Biochemist: The target is a bacterial protein with an NADPH-dependent FMN reductase-like domain, and the site spans several of its helices and loops. Our minibinder has 63 residues.

Target sequence: MSKNVLIISTSSRKGSNSDLLADEFLRGAQEAGHKVEKITLRDKQIGFCQGCLACLNTGRCAIADDANTIVQKMLVADVIVFATPIYYYEMCGQMKTMLDRSNPLYGSDYRFQDIYLLAAAAEEDDSTMDGAINGLQGWIACFERAHLAGTVFGGGVGAAGEIKGHPALQKAYEMGKAVG

Starting binder: MTEEQVKIKLRRYEYRGGYLRWLLAAAIDDGNEQVTGKVRRWLAELAQKVKDYEARARRELGQ

Predicted structure:
Amino acid sequence: MSKNVLIISTSSRKGSNSDLLADEFLRGAQEAGHKVEKITLRDKQIGFCQGCLACLNTGRCAIADDANTIVQKMLVADVIVFATPIYYYEMCGQMKTMLDRSNPLYGSDYRFQDIYLLAAAAEEDDSTMDGAINGLQGWIACFERAHLAGTVFGGGVGAAGEIKGHPALQKAYEMGKAVG
Amino acid sequence: MTEEQVKIKLRRYEYRGGYLRWLLAAAIDDGNEQVTGKVRRWLAELAQKVKDYEARARRELGQ
């Protein structure tokens, strides 16, 4: 069954390692026959949530920037994939900023169930992404139907593009192809 | 069901409860009665889901 897959690539760096992971996930999911859209936050205007809670009445954040469009794409997605560099053992700040703007999704008729996390880091140890997983699980827990369906970690890669040839790229491709 | 699955599900409910209690406090502080009412209803629904899930887990695990 064809699904709507939304990939949110959160790195601020052009050609980043985590963005290359996202590209491989996209390639796999498209080959499996899914409708895939990748959004790169690098070229988006996403302000900080101000905590005003107006969105809970209206279904839409009052801050007029790109986050509102992204939330609407999340609302209708069947699968959401986040790709992030690991900064200070966590997701990058731009990813967290986007998650903070997603309050309109709480109590909505969202469709997503499967959430994936793709991460790249200079450190090789897999536990390096544990903080990002824990943070994302907190967000996922707010949504009754959602769960973390898989993760990919590309360790030992620092410079942009250094992940080329890394086994994590094949793992991301295979995970995208297994979307189901 | 397993004991591990139960622990994971209850932890998820705990996180959602924390989020809703934060929303409630903020809505009350802002004087936003419409949001306060919504969040109170969401908290009541969550409490019932937790109660029902705990009862189901006790039956299935023999506790």

Structural biologist: The structures are predicted, and every binding outcome is computed from them rather than measured. Each candidate is compared with the parent sequence, the best design up to that point. Residues we mention from G51 upward are the target's, and lower numbers are the binder's.

Biochemist: Is binding enhanced by R16M, in helix 1?

Structural biologist: No, it is predicted to be diminished. R16 lies against target Y106, C142 and E144, forms a salt bridge with E144 and hydrogen-bonds to the A141 backbone. Methionine can make neither polar link, though this candidate cannot be placed reliably, so its contacts are unknown.

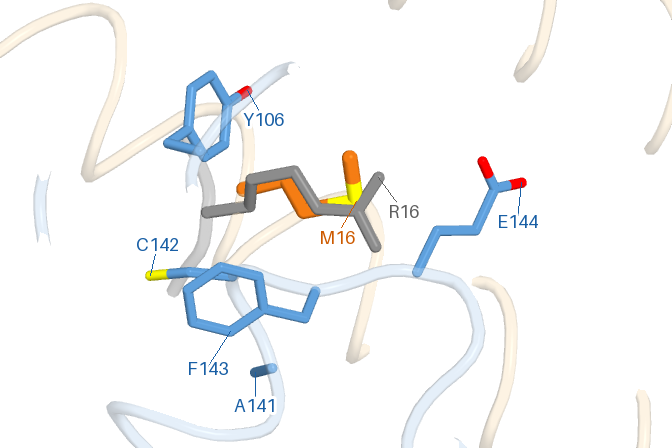
R16M beside target Y106 and A141 to E144, with the old side chain gray, the new one orange and target residues blue. In every panel, a dashed line is a polar contact in that particular model; the text goes by what most predictions agree on, which may be fewer bonds.

Biochemist: Were the binder to carry L23M, also in helix 1, how would it fare?

Structural biologist: Likely far better, and it becomes the parent sequence. Both side chains rest on target L53 and L56. Elsewhere, Q34 gains a hydrogen bond to target N57, and Y19 leaves Y106. Longer, more flexible methionine may fit the hydrophobic patch better, but the contacts hardly explain so large a gain.

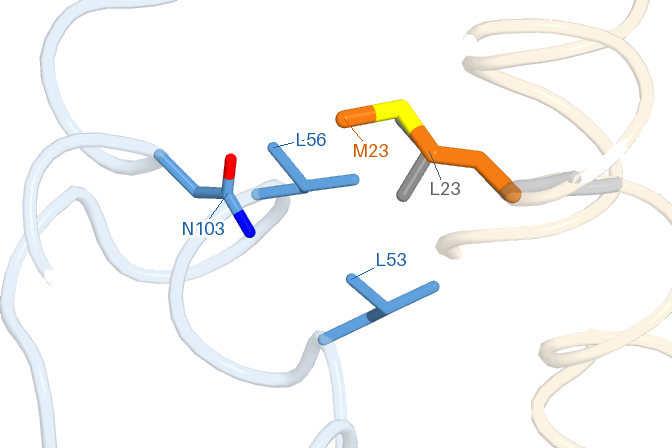
L23M with target L53, L56 and N103.

Biochemist: Would swapping the parent sequence for the Y15L candidate improve our hit?

Structural biologist: Yes, a predicted improvement, and it carries forward. This helix 1 position touches target A141 either way. Perhaps compact, nonpolar leucine suits alanine's methyl group better than a bulky phenol does.

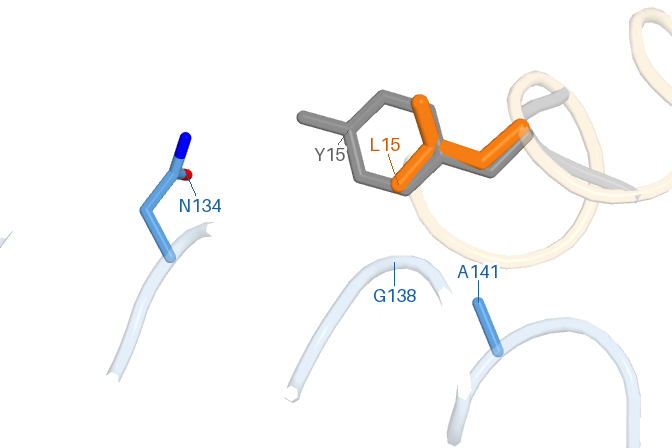
Y15L near target N134, G138 and A141.

Biochemist: Does binding get worse or better with M23E?

Structural biologist: Much worse, the predictions say. Glutamate keeps target L53 and adds a hydrogen bond to N103, but loses L56. That bond probably cannot repay the cost of stripping water from a charge beside leucines.

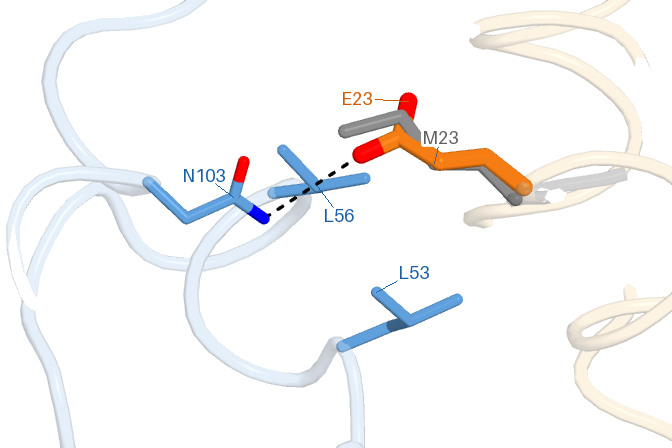
M23E beside target L53, L56 and N103.

Biochemist: Does R16Y enhance binding?

Structural biologist: No, computed binding is sharply diminished. Tyrosine still meets target Y106 and C142, but gives up the E144 salt bridge and A141 hydrogen bond, and binder K9 also loses its bridge to E144. New contacts, including R12 bonding to the target's I140 backbone, apparently cannot replace arginine's polar links.

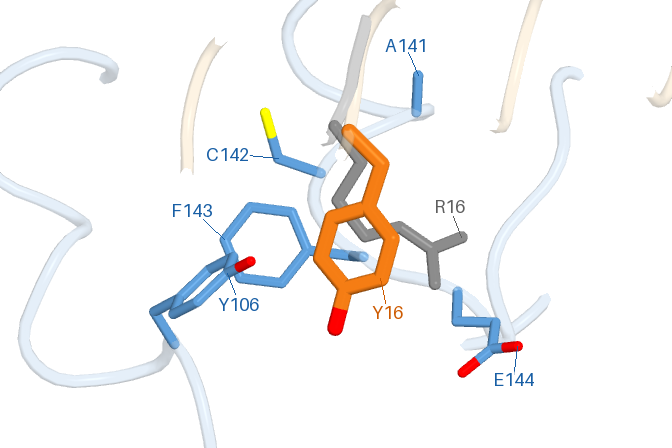
R16Y with target Y106 and A141 to E144.

Biochemist: How would the binder fare with Q34E, in helix 2?

Structural biologist: Likely on par with the parent sequence, so Q34 stays. Both residues touch and hydrogen-bond to target N57, whose amide can donate to either a neutral or a charged oxygen.

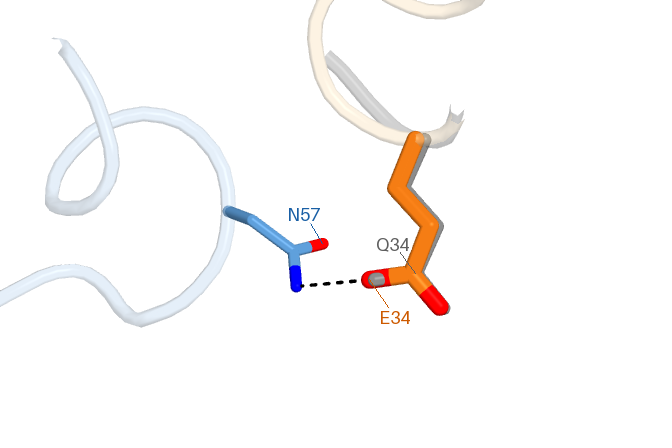
Q34E next to target N57.

Biochemist: Would switching to K38V improve our hit?

Structural biologist: No, a predicted setback. From helix 2, lysine hydrogen-bonds to the target's L56 backbone, whereas valine only grazes L56 and N57. The bridge from K49 to target E144 also goes. Valine presumably lacks both the reach and the donor group needed here.

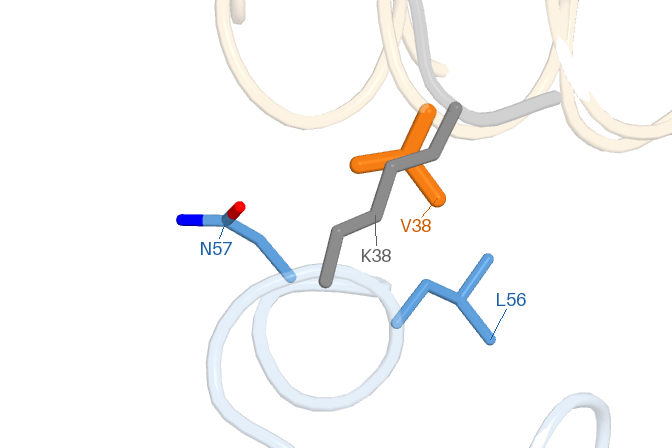
K38V beside target L56 and N57.

Biochemist: Is binding worse or better with R16I and Y19A together?

Structural biologist: Far worse, by prediction. On helix 1, I16 retains only packing against target E144, and K9 loses its salt bridge. A19 gives up tyrosine's hydrogen bond to target N103 and scarcely reaches C142. Both substitutions remove polar links, so the blame cannot be apportioned.

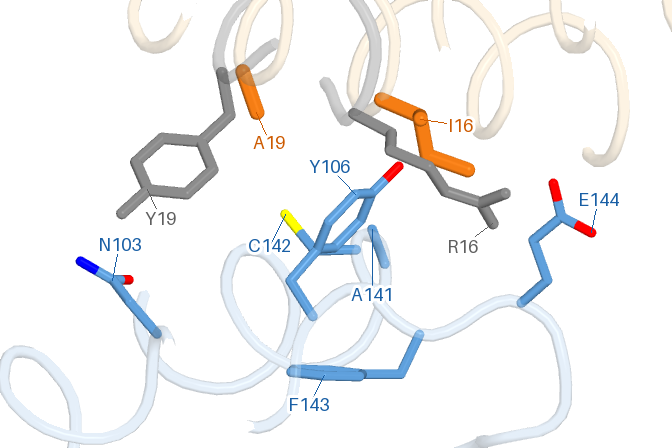
R16I and Y19A with target N103, Y106 and A141 to E144.

Biochemist: Is binding enhanced by W42Y, in helix 2?

Structural biologist: No, modelled binding is essentially unaltered, and W42 stays. Tryptophan covers target L56, Y106 and G107. Tyrosine keeps the latter two, while K49 loses its bridge to E144. A smaller aromatic ring seems sufficient.

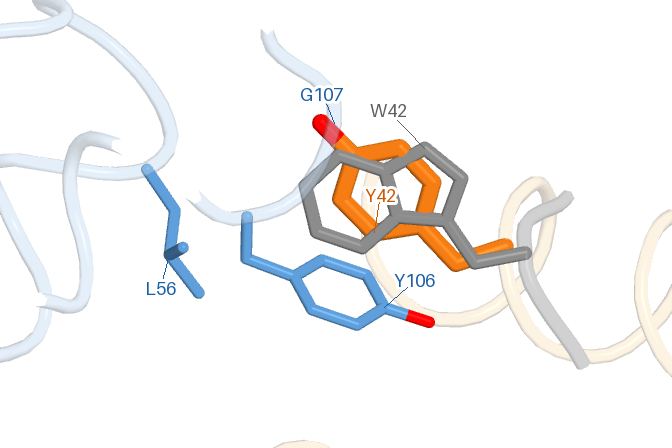
W42Y near target L56, Y106 and G107.

Biochemist: Were the binder to carry L15P and K49T, how would it compare?

Structural biologist: Likely far worse than the parent sequence. P15 still touches target A141, but R12 stops packing there, and T49, in helix 2, trades the E144 salt bridge for no lasting contact. Proline lacks a backbone amide hydrogen and may distort helix 1, although this pair doesn't isolate its effect.

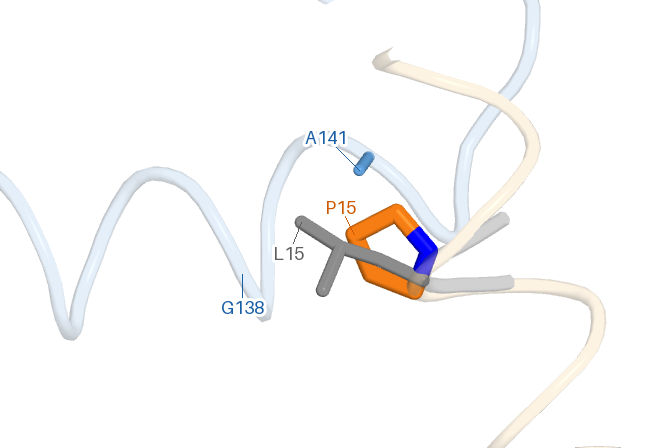
L15P beside target G138 and A141.

Biochemist: Would Q34E with K49L be an improvement?

Structural biologist: No, it's predicted to be a lateral change, and neither is kept. E34 preserves the hydrogen bond to target N57. L49 merely brushes E144, and R16 loses its A141 bond and E144 packing while keeping its salt bridge. The bridge from K49 therefore looks dispensable.

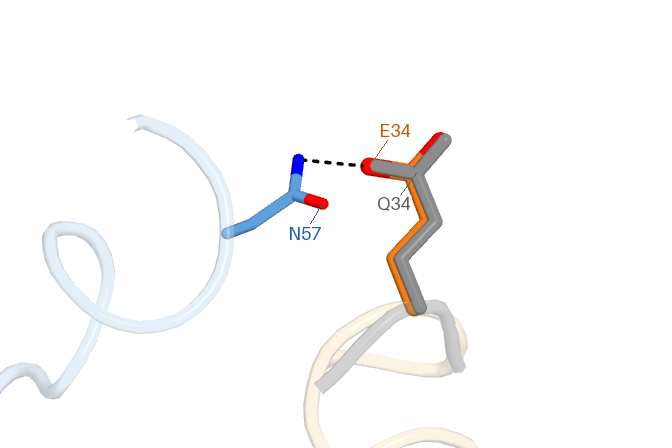
Q34E with target N57.

Biochemist: Does A27Q, in helix 1, make binding worse or better?

Structural biologist: Worse, according to the predictions. Alanine hardly meets target L53, while glutamine lies against it and hydrogen-bonds to the C52 backbone. The added contacts don't explain the decline, though crowding is one possibility.

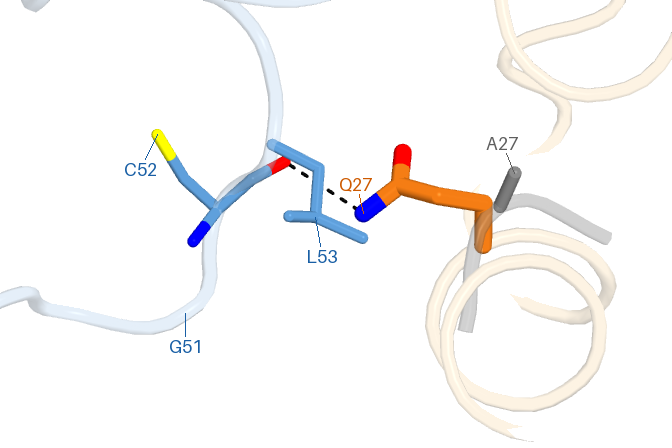
A27Q near target G51, C52 and L53.

Biochemist: Do D30N and V35A together enhance binding?

Structural biologist: Yes, predicted binding is enhanced, and both enter the parent sequence. In helix 1, D30 only skims target C52, whereas N30 hydrogen-bonds to the G51 and C52 backbones, plausibly because its amide can donate to carbonyls. In helix 2, A35 keeps valine's contact with target L56. M23 also gains N103, and binder N32 replaces Q34 in bonding to N57. Neither substitution can be credited alone.

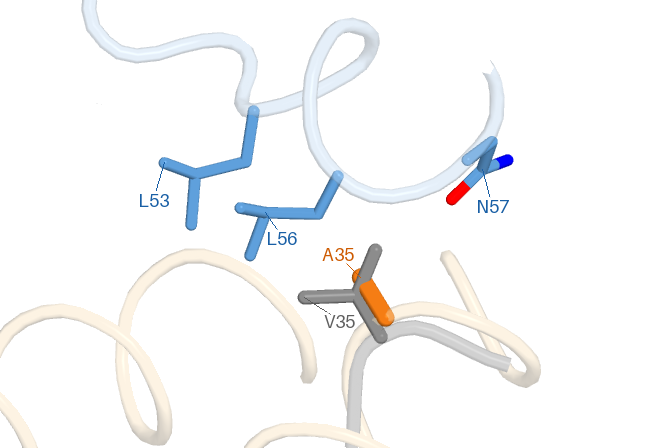
V35A beside target L53, L56 and N57.

Biochemist: How would a candidate with Y13S and M23Q fare?

Structural biologist: Likely worse. In helix 1, serine loses Y13's faint contact with target E144. Q23 keeps L53 but drops L56 and N103, and both K9 and R16 lose their E144 bridges. A polar residue at 23 may again be unsuitable, but Y13S could contribute.

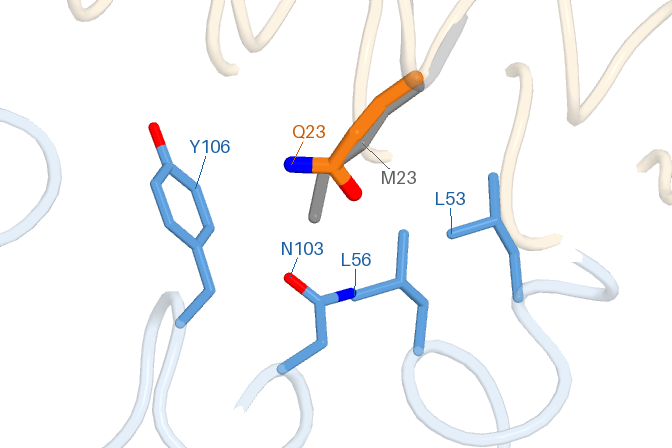
M23Q with target L53, L56, N103 and Y106.

Biochemist: Would moving to W42L improve our hit?

Structural biologist: No, a large predicted setback. Leucine holds target Y106 but loses L56 and G107, and the K49 bridge disappears. Y19 and M23 gain contact with Y106, to little apparent effect. Since tyrosine also loses L56 and that bridge without penalty, a broad ring reaching G107 may be what matters.

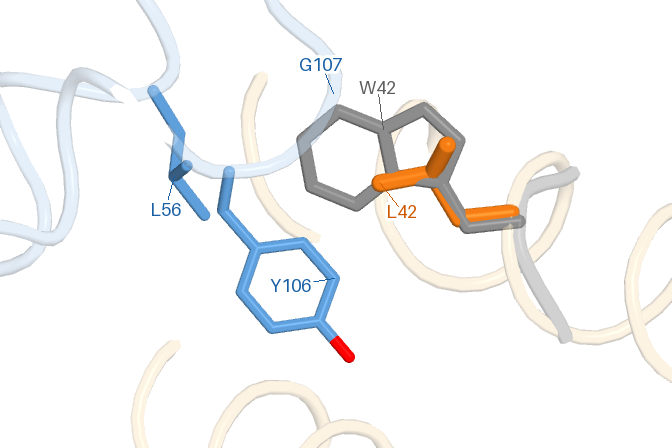
W42L beside target L56, Y106 and G107.

Biochemist: Does binding get worse or better with K49I?

Structural biologist: Most likely neither, by computation, so K49 stays. Isoleucine gives up the salt bridge and scarcely reaches target E144. R16 loses its A141 bond and E144 packing but gains a hydrogen bond to Y106. Again, charge at 49 appears optional.

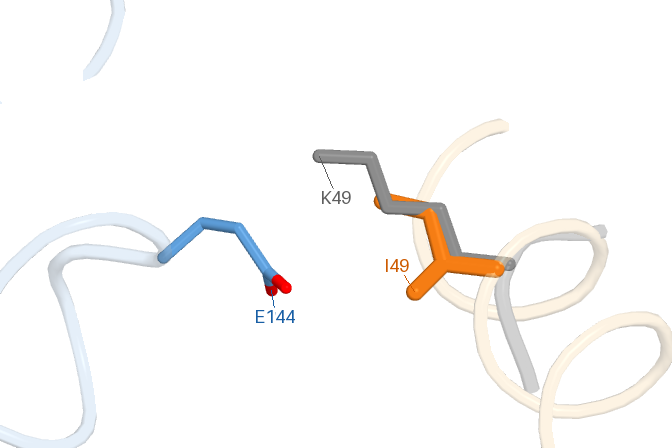
K49I next to target E144.

Biochemist: Which design ranks best overall?

Structural biologist: The one carrying Y15L, L23M, D30N and V35A. It is predicted to bind far better than the start, with a confidently modelled interface.

Its sequence: MTEEQVKIKLRRYELRGGYLRWMLAAAIDNGNEQATGKVRRWLAELAQKVKDYEARARRELGQ

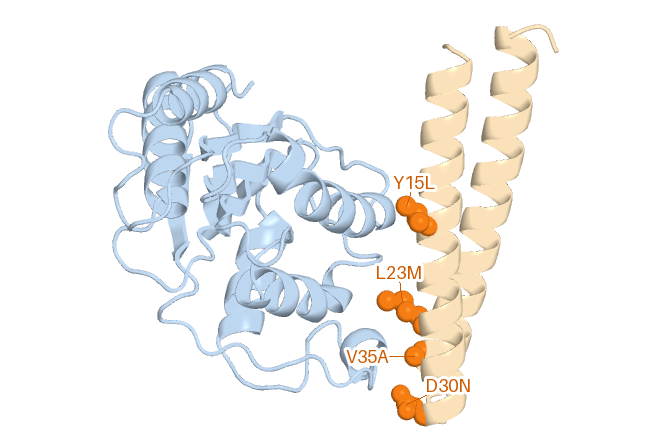
The whole final complex, with the target pale blue, the binder pale orange and side chains that differ from the start as orange spheres.

Biochemist: What does this target want from a binder?

Structural biologist: The predictions favor arginine at binder position 16 to pair with target E144, methionine at 23 against L53 and L56, and an aromatic ring at 42 over Y106 and G107. They prefer leucine to tyrosine at 15, beside A141, and lysine to valine at 38, reaching the L56 backbone. N30 and A35 are favored as a pair, and Y19 supplies a hydrogen bond to N103, though its separate worth is untested. Position 34 tolerates glutamate, and 49 tolerates isoleucine.

The predictions argue against replacing R16, putting a charge like glutamate's at 23, or using glutamine at 27 or leucine at 42. Less certainly, they disfavor glutamine at 23 and proline within helix 1.